Client: The target is the UPF0332 protein TM_1000 from Thermotoga.

Its sequence is: MNEKEKIIEYWRRRARECLDDAKLLLKNERLHSAVNRIYYALFYQVSALLLAKGLSFSKHSGVLAAFNREFVKTGKVNKELGKFYNRMFEHRKTGDYGELVEFEEENVKDWIRKAEGFLDAIEKLIEDLKRA

The starting minibinder is: MSDSSPESERNRERREMYRMFESIIQDEMKDLKKEMKAARDDPEVYRRLRERYKEAREAFKIYKALRKE

Computed backbone of the complex, before any changes:
Amino acid sequence: MNEKEKIIEYWRRRARECLDDAKLLLKNERLHSAVNRIYYALFYQVSALLLAKGLSFSKHSGVLAAFNREFVKTGKVNKELGKFYNRMFEHRKTGDYGELVEFEEENVKDWIRKAEGFLDAIEKLIEDLKRA
Amino acid sequence: MSDSSPESERNRERREMYRMFESIIQDEMKDLKKEMKAARDDPEVYRRLRERYKEAREAFKIYKALRKE
Repeated sequence: MNEKEKIIEYWRRRARECLDDAKLLLKNERLHSAVNRIYYALFYQVSALLLAKGLSFSKHSGVLAAFNREFVKTGKVNKELGKFYNRMFEHRKTGDYGELVEFEEENVKDWIRKAEGFLDAIEKLIEDLKRA
Repeated sequence: MSDSSPESERNRERREMYRMFESIIQDEMKDLKKEMKAARDDPEVYRRLRERYKEAREAFKIYKALRKE
């Protein structure tokens, strides 16, 4: 396994770990921390996908832009998944600058479920790129 | 632009890949440290986040060194 493939596998593993951590945080009513973990789960998985296409970015906004350009706008990723990533990106950003945002436990629970589906969908794309 | 050989391109791509890795993990470490401070009263959560922080810090050190060759 070359260095690029090792990093892709590291990101995929971290993505799943972040979701597991989000579940623990939700259980302990730490909603802001849980949302942060959800975002990182999506972010790591998308970063793995982009790296599988040979693209890398040092900024969160660069990853967002490339994901939308290469996968969402082309129809390779369902528009609703792209919208979900954008939403989690904004929630993470708001948490950094505005501590006044209140999250609801039921919404965070929903977002964890959507994140699992998101990771699965992106995983299939990564596997397809490996075969191509 | 002065160096477009296949080997130089692979080295640039390698360094950019490691720079991305380093930068992303550094941001996560900052967030984890903040989350740990907030969870000091919850040993189960604190221990889990501390484990993640330690793992991230180790990865950061390794890939920072590799980026510098």

Consultant: All structures and binding effects here are computed predictions, with no experimental measurement behind them.

Client: What does Ile24→Met do in the binder's first helix?

Consultant: It gives a predicted gain, and this mutant becomes the parent sequence. Both side chains rest against target Trp11 and Phe43, but methionine reaches target Phe57 in place of Tyr44. Its flexible, unbranched chain may fit this aromatic patch better. Binder Arg52 and Glu55 also pick up polar contacts with target Arg14.

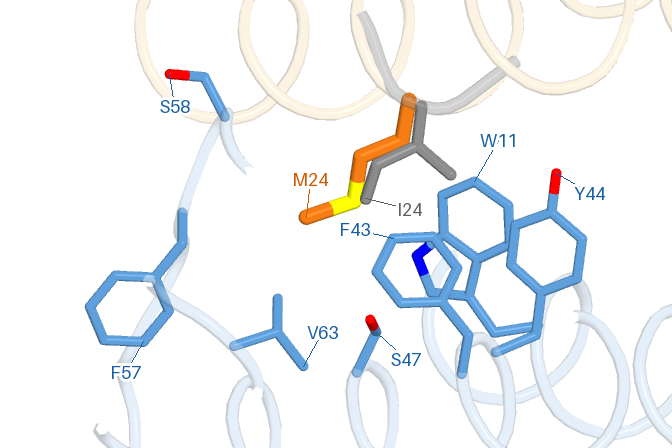
Ile24→Met near target Trp11, Phe43, Tyr44 and Phe57, with the old side chain gray, the new one orange and target residues blue. In every panel, a dashed line is a polar contact in that particular model; only those that persist from model to model count as bonds in the text.

Client: How about Asp42→Glu in the loop, with Val45→Met and Arg48→Val in the second helix?

Consultant: That mutant is inferior by the score. Binder position 42 gives up its salt bridge to target Arg30, and position 48 its bridge to target Asp21. Met45 touches target Leu24 instead of Arg30. The missing charge pairs may matter, but the changes cannot be judged separately.

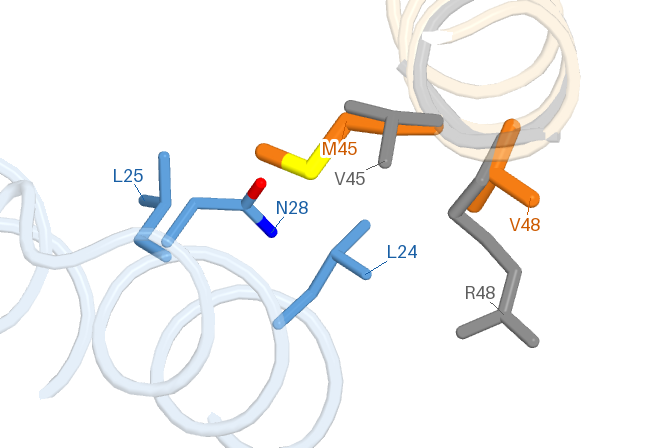
Val45→Met and Arg48→Val near target Leu24, Leu25 and Asn28, with the old binder overlaid on the new pose.

Client: And Asp42→Thr alone?

Consultant: The prediction is about level, so Asp42 stays. Threonine trades the salt bridge with target Arg30 for packing against target Asn28, which suggests that this bridge is replaceable.

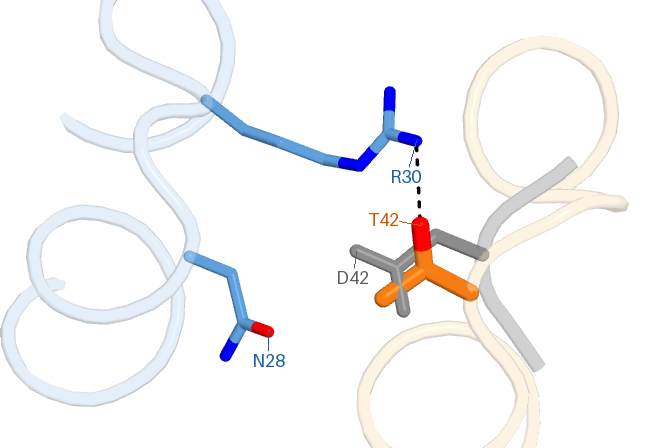
Asp42→Thr beside target Asn28 and Arg30.

Client: What happens with Tyr63→Asn, late in the second helix?

Consultant: It brings a predicted loss. Tyrosine lies against target Ile7, whereas asparagine finds no lasting contact. A small polar amide probably cannot cover that hydrophobic side chain as a ring does.

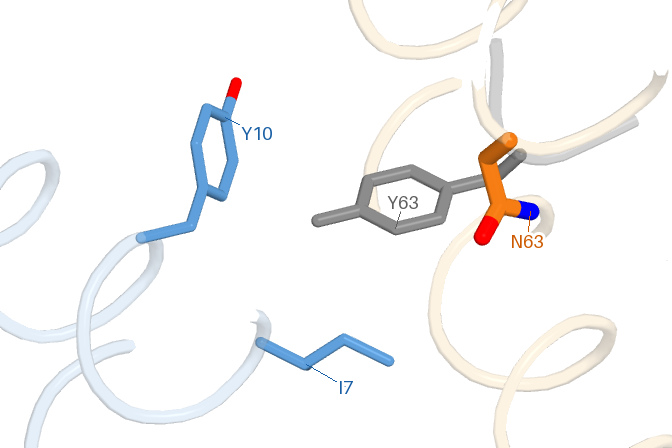
Tyr63→Asn with target Ile7 and Tyr10.

Client: How does Glu35→Pro fare in the first helix?

Consultant: By the score, it is inferior to the parent sequence. Glutamate hydrogen-bonds to target Asn36 and pairs with target Arg37, while proline keeps only the contact with target Ser33. Proline also lacks a backbone amide hydrogen, so it may disturb the helix.

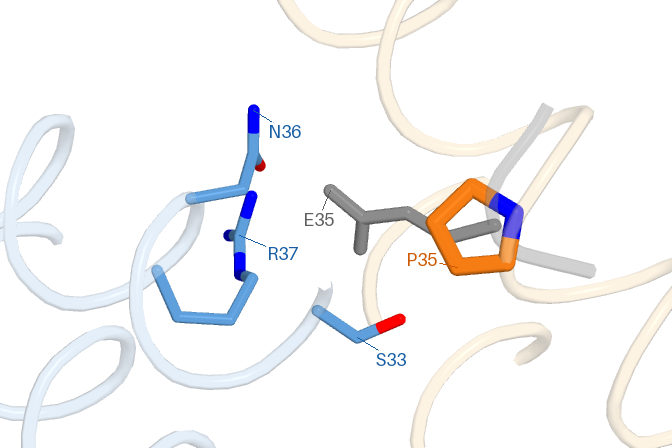
Glu35→Pro near target Ser33, Asn36 and Arg37.

Client: Suppose Phe21→Leu, Asp27→Ser and Arg48→Asn come together?

Consultant: The result is a predicted loss. In the first helix, Leu21 still meets target Ile7 and Trp11 and adds Tyr10, but Ser27 only grazes target His60, to which aspartate hydrogen-bonds. Asn48 reduces the salt bridge with target Asp21 to a hydrogen bond. Weaker polar pairing is a plausible cause, though no change is isolated.

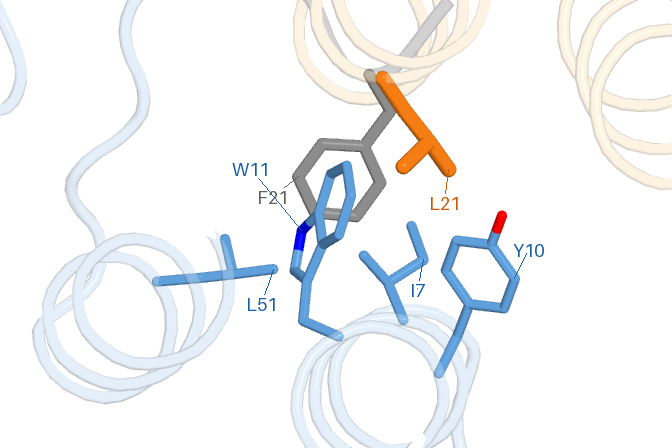
Phe21→Leu among target Ile7, Tyr10, Trp11 and Leu51.

Client: What about Met20→Gln in the first helix?

Consultant: It scores much the same and is not kept. Glutamine preserves methionine's packing against the target loop at Ser56 and Phe57, adding hydrogen bonds to Ser56 and the Phe57 backbone. Those bonds may only repay the cost of taking an amide out of water. Elsewhere, binder Arg14 pairs with target Glu3, while binder Glu35 loses its bond to target Asn36.

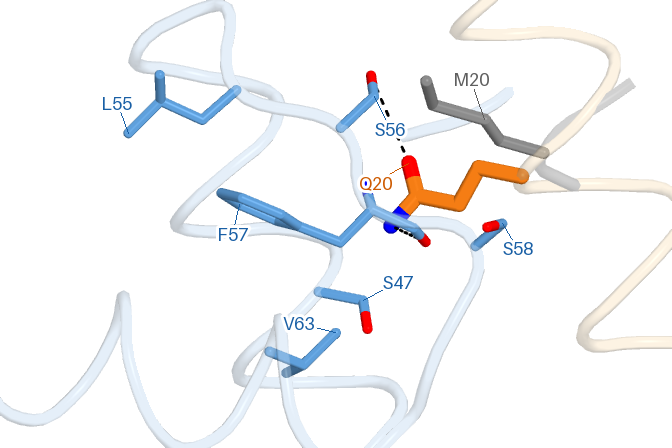
Met20→Gln beside target Ser56, Phe57 and Ser58.

Client: And Arg52→Gln in the second helix?

Consultant: A loss is predicted. Arginine lies along target Glu17 and Asp21 and forms a salt bridge with the latter. Glutamine still touches Asp21 and hydrogen-bonds to target Arg14, but has no charge. Pairing with the acidic patch seems worth more than relieving the repulsion from Arg14.

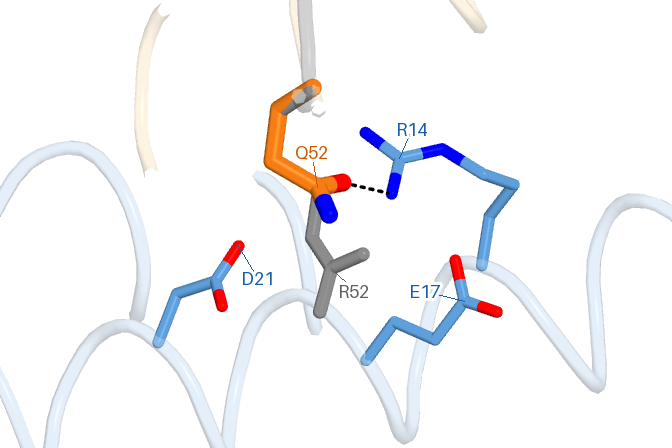
Arg52→Gln with target Arg14, Glu17 and Asp21.

Client: What comes of Glu44→Leu, early in that helix?

Consultant: There is no clear predicted difference, and Glu44 remains. Glutamate rests on target Leu24, while leucine merely brushes that residue and target Asn28. Extra hydrophobicity presumably offers little without close packing.

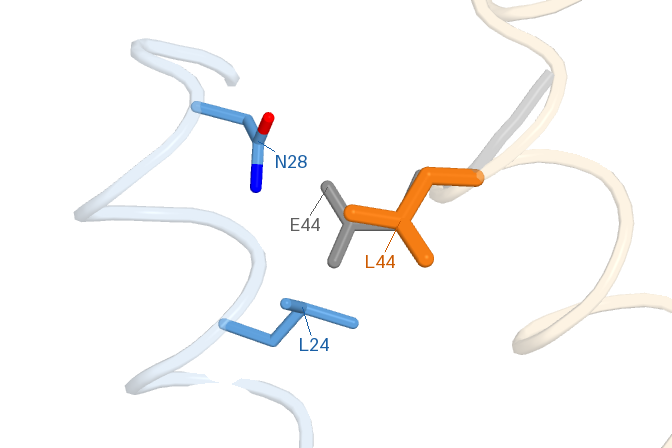
Glu44→Leu near target Leu24 and Asn28.

Client: How does Met20→His compare?

Consultant: It is superior by the score and joins Met24 in the parent sequence. Histidine keeps the packing on target Ser56 and Phe57, hydrogen-bonds to both backbones and to the Ser56 side chain, and reaches target Ser58. Since glutamine also makes hydrogen bonds here without benefit, the advantage may lie in the rigid ring, the added Ser56 backbone bond or the Ser58 contact.

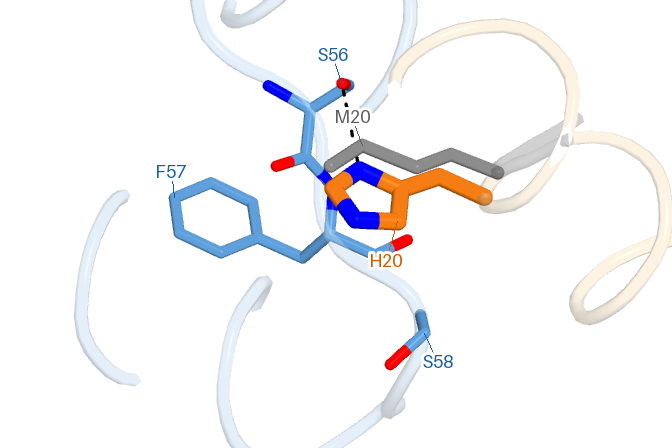
Met20→His beside target Ser56, Phe57 and Ser58.

Client: What does Asp41→Glu do in the binder's loop?

Consultant: The score is essentially unchanged, so Asp41 stays. Aspartate forms a salt bridge with target Arg30, and glutamate has no persistent partner. The contacts do not explain why that costs so little.

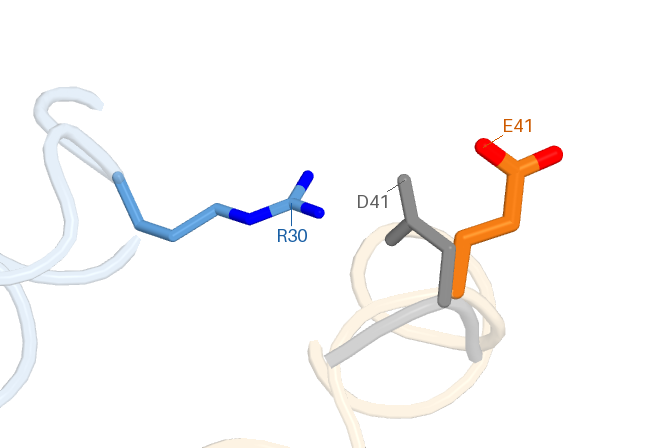
Asp41→Glu with target Arg30.

Client: What about combining Glu16→Thr, Ile25→Leu and Tyr63→Trp?

Consultant: This mutant shows a predicted gain, and all three changes enter the parent sequence. In the first helix, position 16 has no stable target contact either way, and binder Leu25 meets target Trp11 as isoleucine does. Trp63 keeps target Ile7 and adds Tyr10, which binder Ala59 stops touching. Binder Asp27 and Glu28 also gain backbone hydrogen bonds with target Tyr40. Broader aromatic coverage would fit the loss with Asn63, but tryptophan cannot take sole credit.

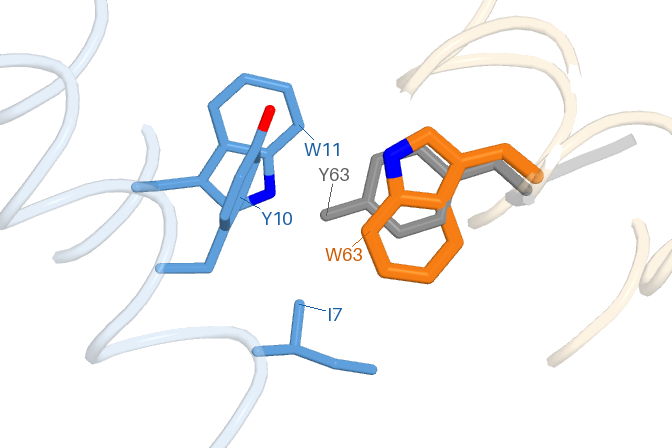
Tyr63→Trp near target Ile7, Tyr10 and Trp11.

Client: And Ala38→Leu, near the end of the first helix?

Consultant: It is about even with the parent sequence by the score and is left out. Either residue bonds to target Arg30 through the backbone, so the larger side chain apparently adds little.

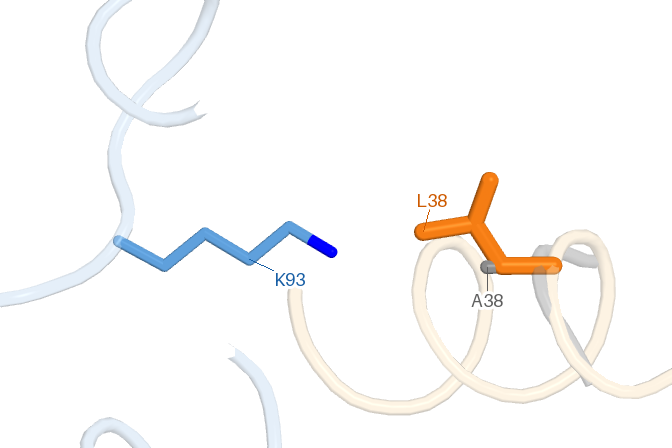
Ala38→Leu with target Lys93.

Client: How does Val45→Leu turn out?

Consultant: It produces a large predicted loss. Valine nestles against target Leu25, Asn28 and Arg30, and leucine exchanges Asn28 for Leu24. Distant contacts shift too: binder Phe21 leaves target Leu51, and binder Met24 leaves target Tyr44, which it touches in the current parent sequence. The longer side chain may be nudging the whole binder out of position. That would fit the loss in the mutant containing Met45.

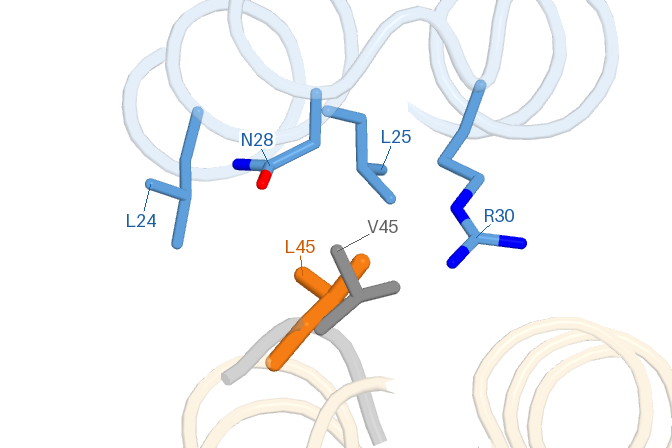
Val45→Leu among target Leu24, Leu25, Asn28 and Arg30.

Client: What of Glu35→Lys, Glu44→Lys and Arg48→Tyr together?

Consultant: That combination is far inferior by the score. Position 35 moves from target Ser33 to Asn36, and Lys44 leaves target Leu24 to skim Asn28. Tyr48 retains packing on target Asp21 and Leu24, but replaces the salt bridge with a hydrogen bond. The lysines may also be unwelcome near target Arg30 and Arg37, although each change's share is unknown.

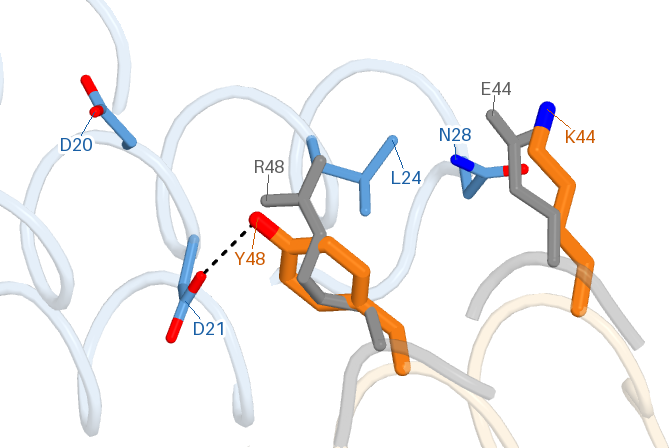
Arg48→Tyr and Glu44→Lys near target Asp20, Asp21, Leu24 and Asn28.

Client: And Leu25→Val, Asp27→Gln and Ala39→Gln, all in the binder's first helix?

Consultant: Together they give a predicted loss. Val25 still touches target Trp11, and Gln39 gains hydrogen bonds to target Arg30 and Ser33. However, position 27 loses its hydrogen bonds with target His60 and Tyr40, and binder Ala38 and Val45 let go of Arg30. Both mutants that replace Asp27 fall behind, which hints at its value without isolating it.

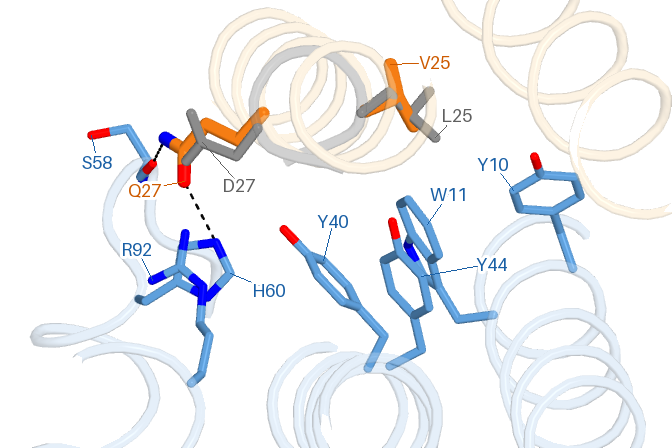
Asp27→Gln and Leu25→Val with target Trp11, Tyr40, Tyr44 and His60.

Client: What is the effect of Arg50→Lys in the second helix?

Consultant: The prediction hardly moves, and Arg50 is retained. Neither side chain engages the target steadily, and the positive charge is conserved.

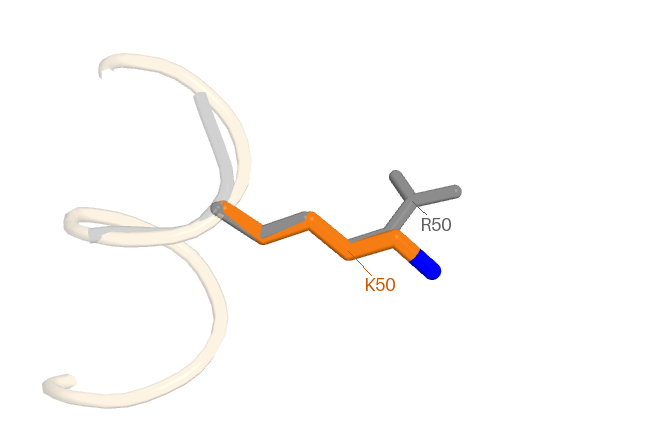
Arg50→Lys, with no target residue near enough to draw.

Client: How about Asp31→Tyr in the first helix?

Consultant: The score rates it inferior. Aspartate hydrogen-bonds to target Asn36 and Tyr40 and pairs with Arg92, despite the target's nearby Asp96. Tyrosine keeps the Asn36 bond and leans on target Arg37, but forfeits Tyr40 and Arg92. Binder Ser23 also parts from target Ser58. A compact acid seems to suit this polar site better than a bulky ring.

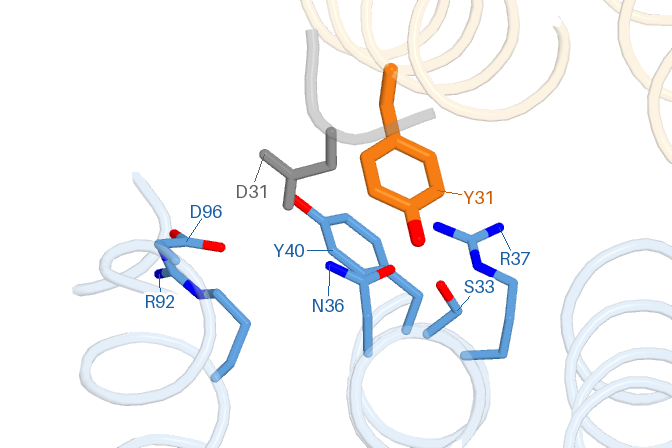
Asp31→Tyr among target Asn36, Arg37, Tyr40, Arg92 and Asp96.

Client: And Asp3→Phe, near the binder's amino terminus?

Consultant: Neither a clear gain nor a loss is predicted, so Asp3 stays. Neither residue has a lasting target contact, which probably leaves the ring nothing to cover.

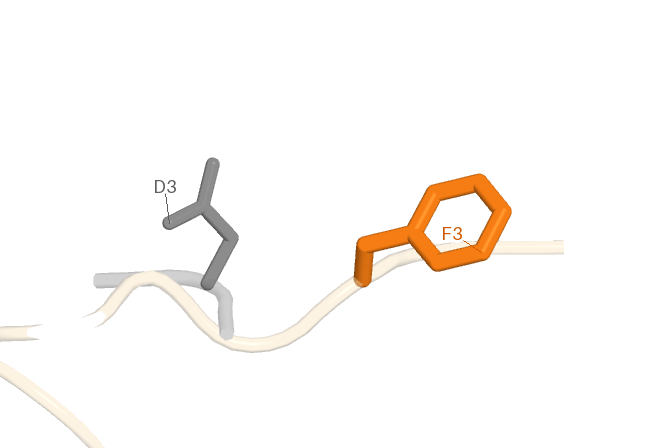
Asp3→Phe, with the old binder overlaid on the new pose and no target residue close enough to show.

Client: Which design comes out best overall?

Consultant: The one carrying Glu16→Thr, Met20→His, Ile24→Met, Ile25→Leu and Tyr63→Trp. It is far superior to the starting design by the score, and its interface is predicted with confidence.

Its sequence is: MSDSSPESERNRERRTMYRHFESMLQDEMKDLKKEMKAARDDPEVYRRLRERYKEAREAFKIWKALRKE

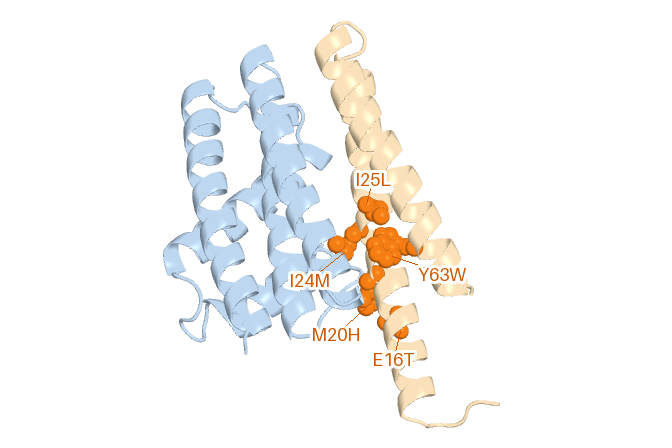
The whole final complex, with the target pale blue, the binder pale orange and side chains that differ from the start as orange spheres.

Client: So what does this target want from a binder?

Consultant: The predictions favor a hydrophobic cluster with well-matched polar contacts around it. Binder Phe21, Met24 and Leu25 gather around target Trp11, with flexible methionine preferred to isoleucine at 24. Beside them, histidine at 20 suits the target loop from Ser56 to Ser58, and a large aromatic at 63 covers target Ile7 and Tyr10.

Along the first helix, they favor keeping the acids: Asp27 for target His60, Asp31 for target Tyr40 and Arg92, and Glu28 for target Arg14 and Arg37, though Glu28 is never varied. In the second helix, they favor compact valine at 45 and arginines at 48 and 52 facing target Asp21. The evidence for positions 21, 25, 27 and 48 comes only from combined changes.

They argue against a longer side chain at 45, proline at 35, tyrosine at 31, a small polar residue at 63 and removing the positive charges opposite target Asp21. The single changes at binder positions 3, 38, 41, 42, 44 and 50 make little predicted difference.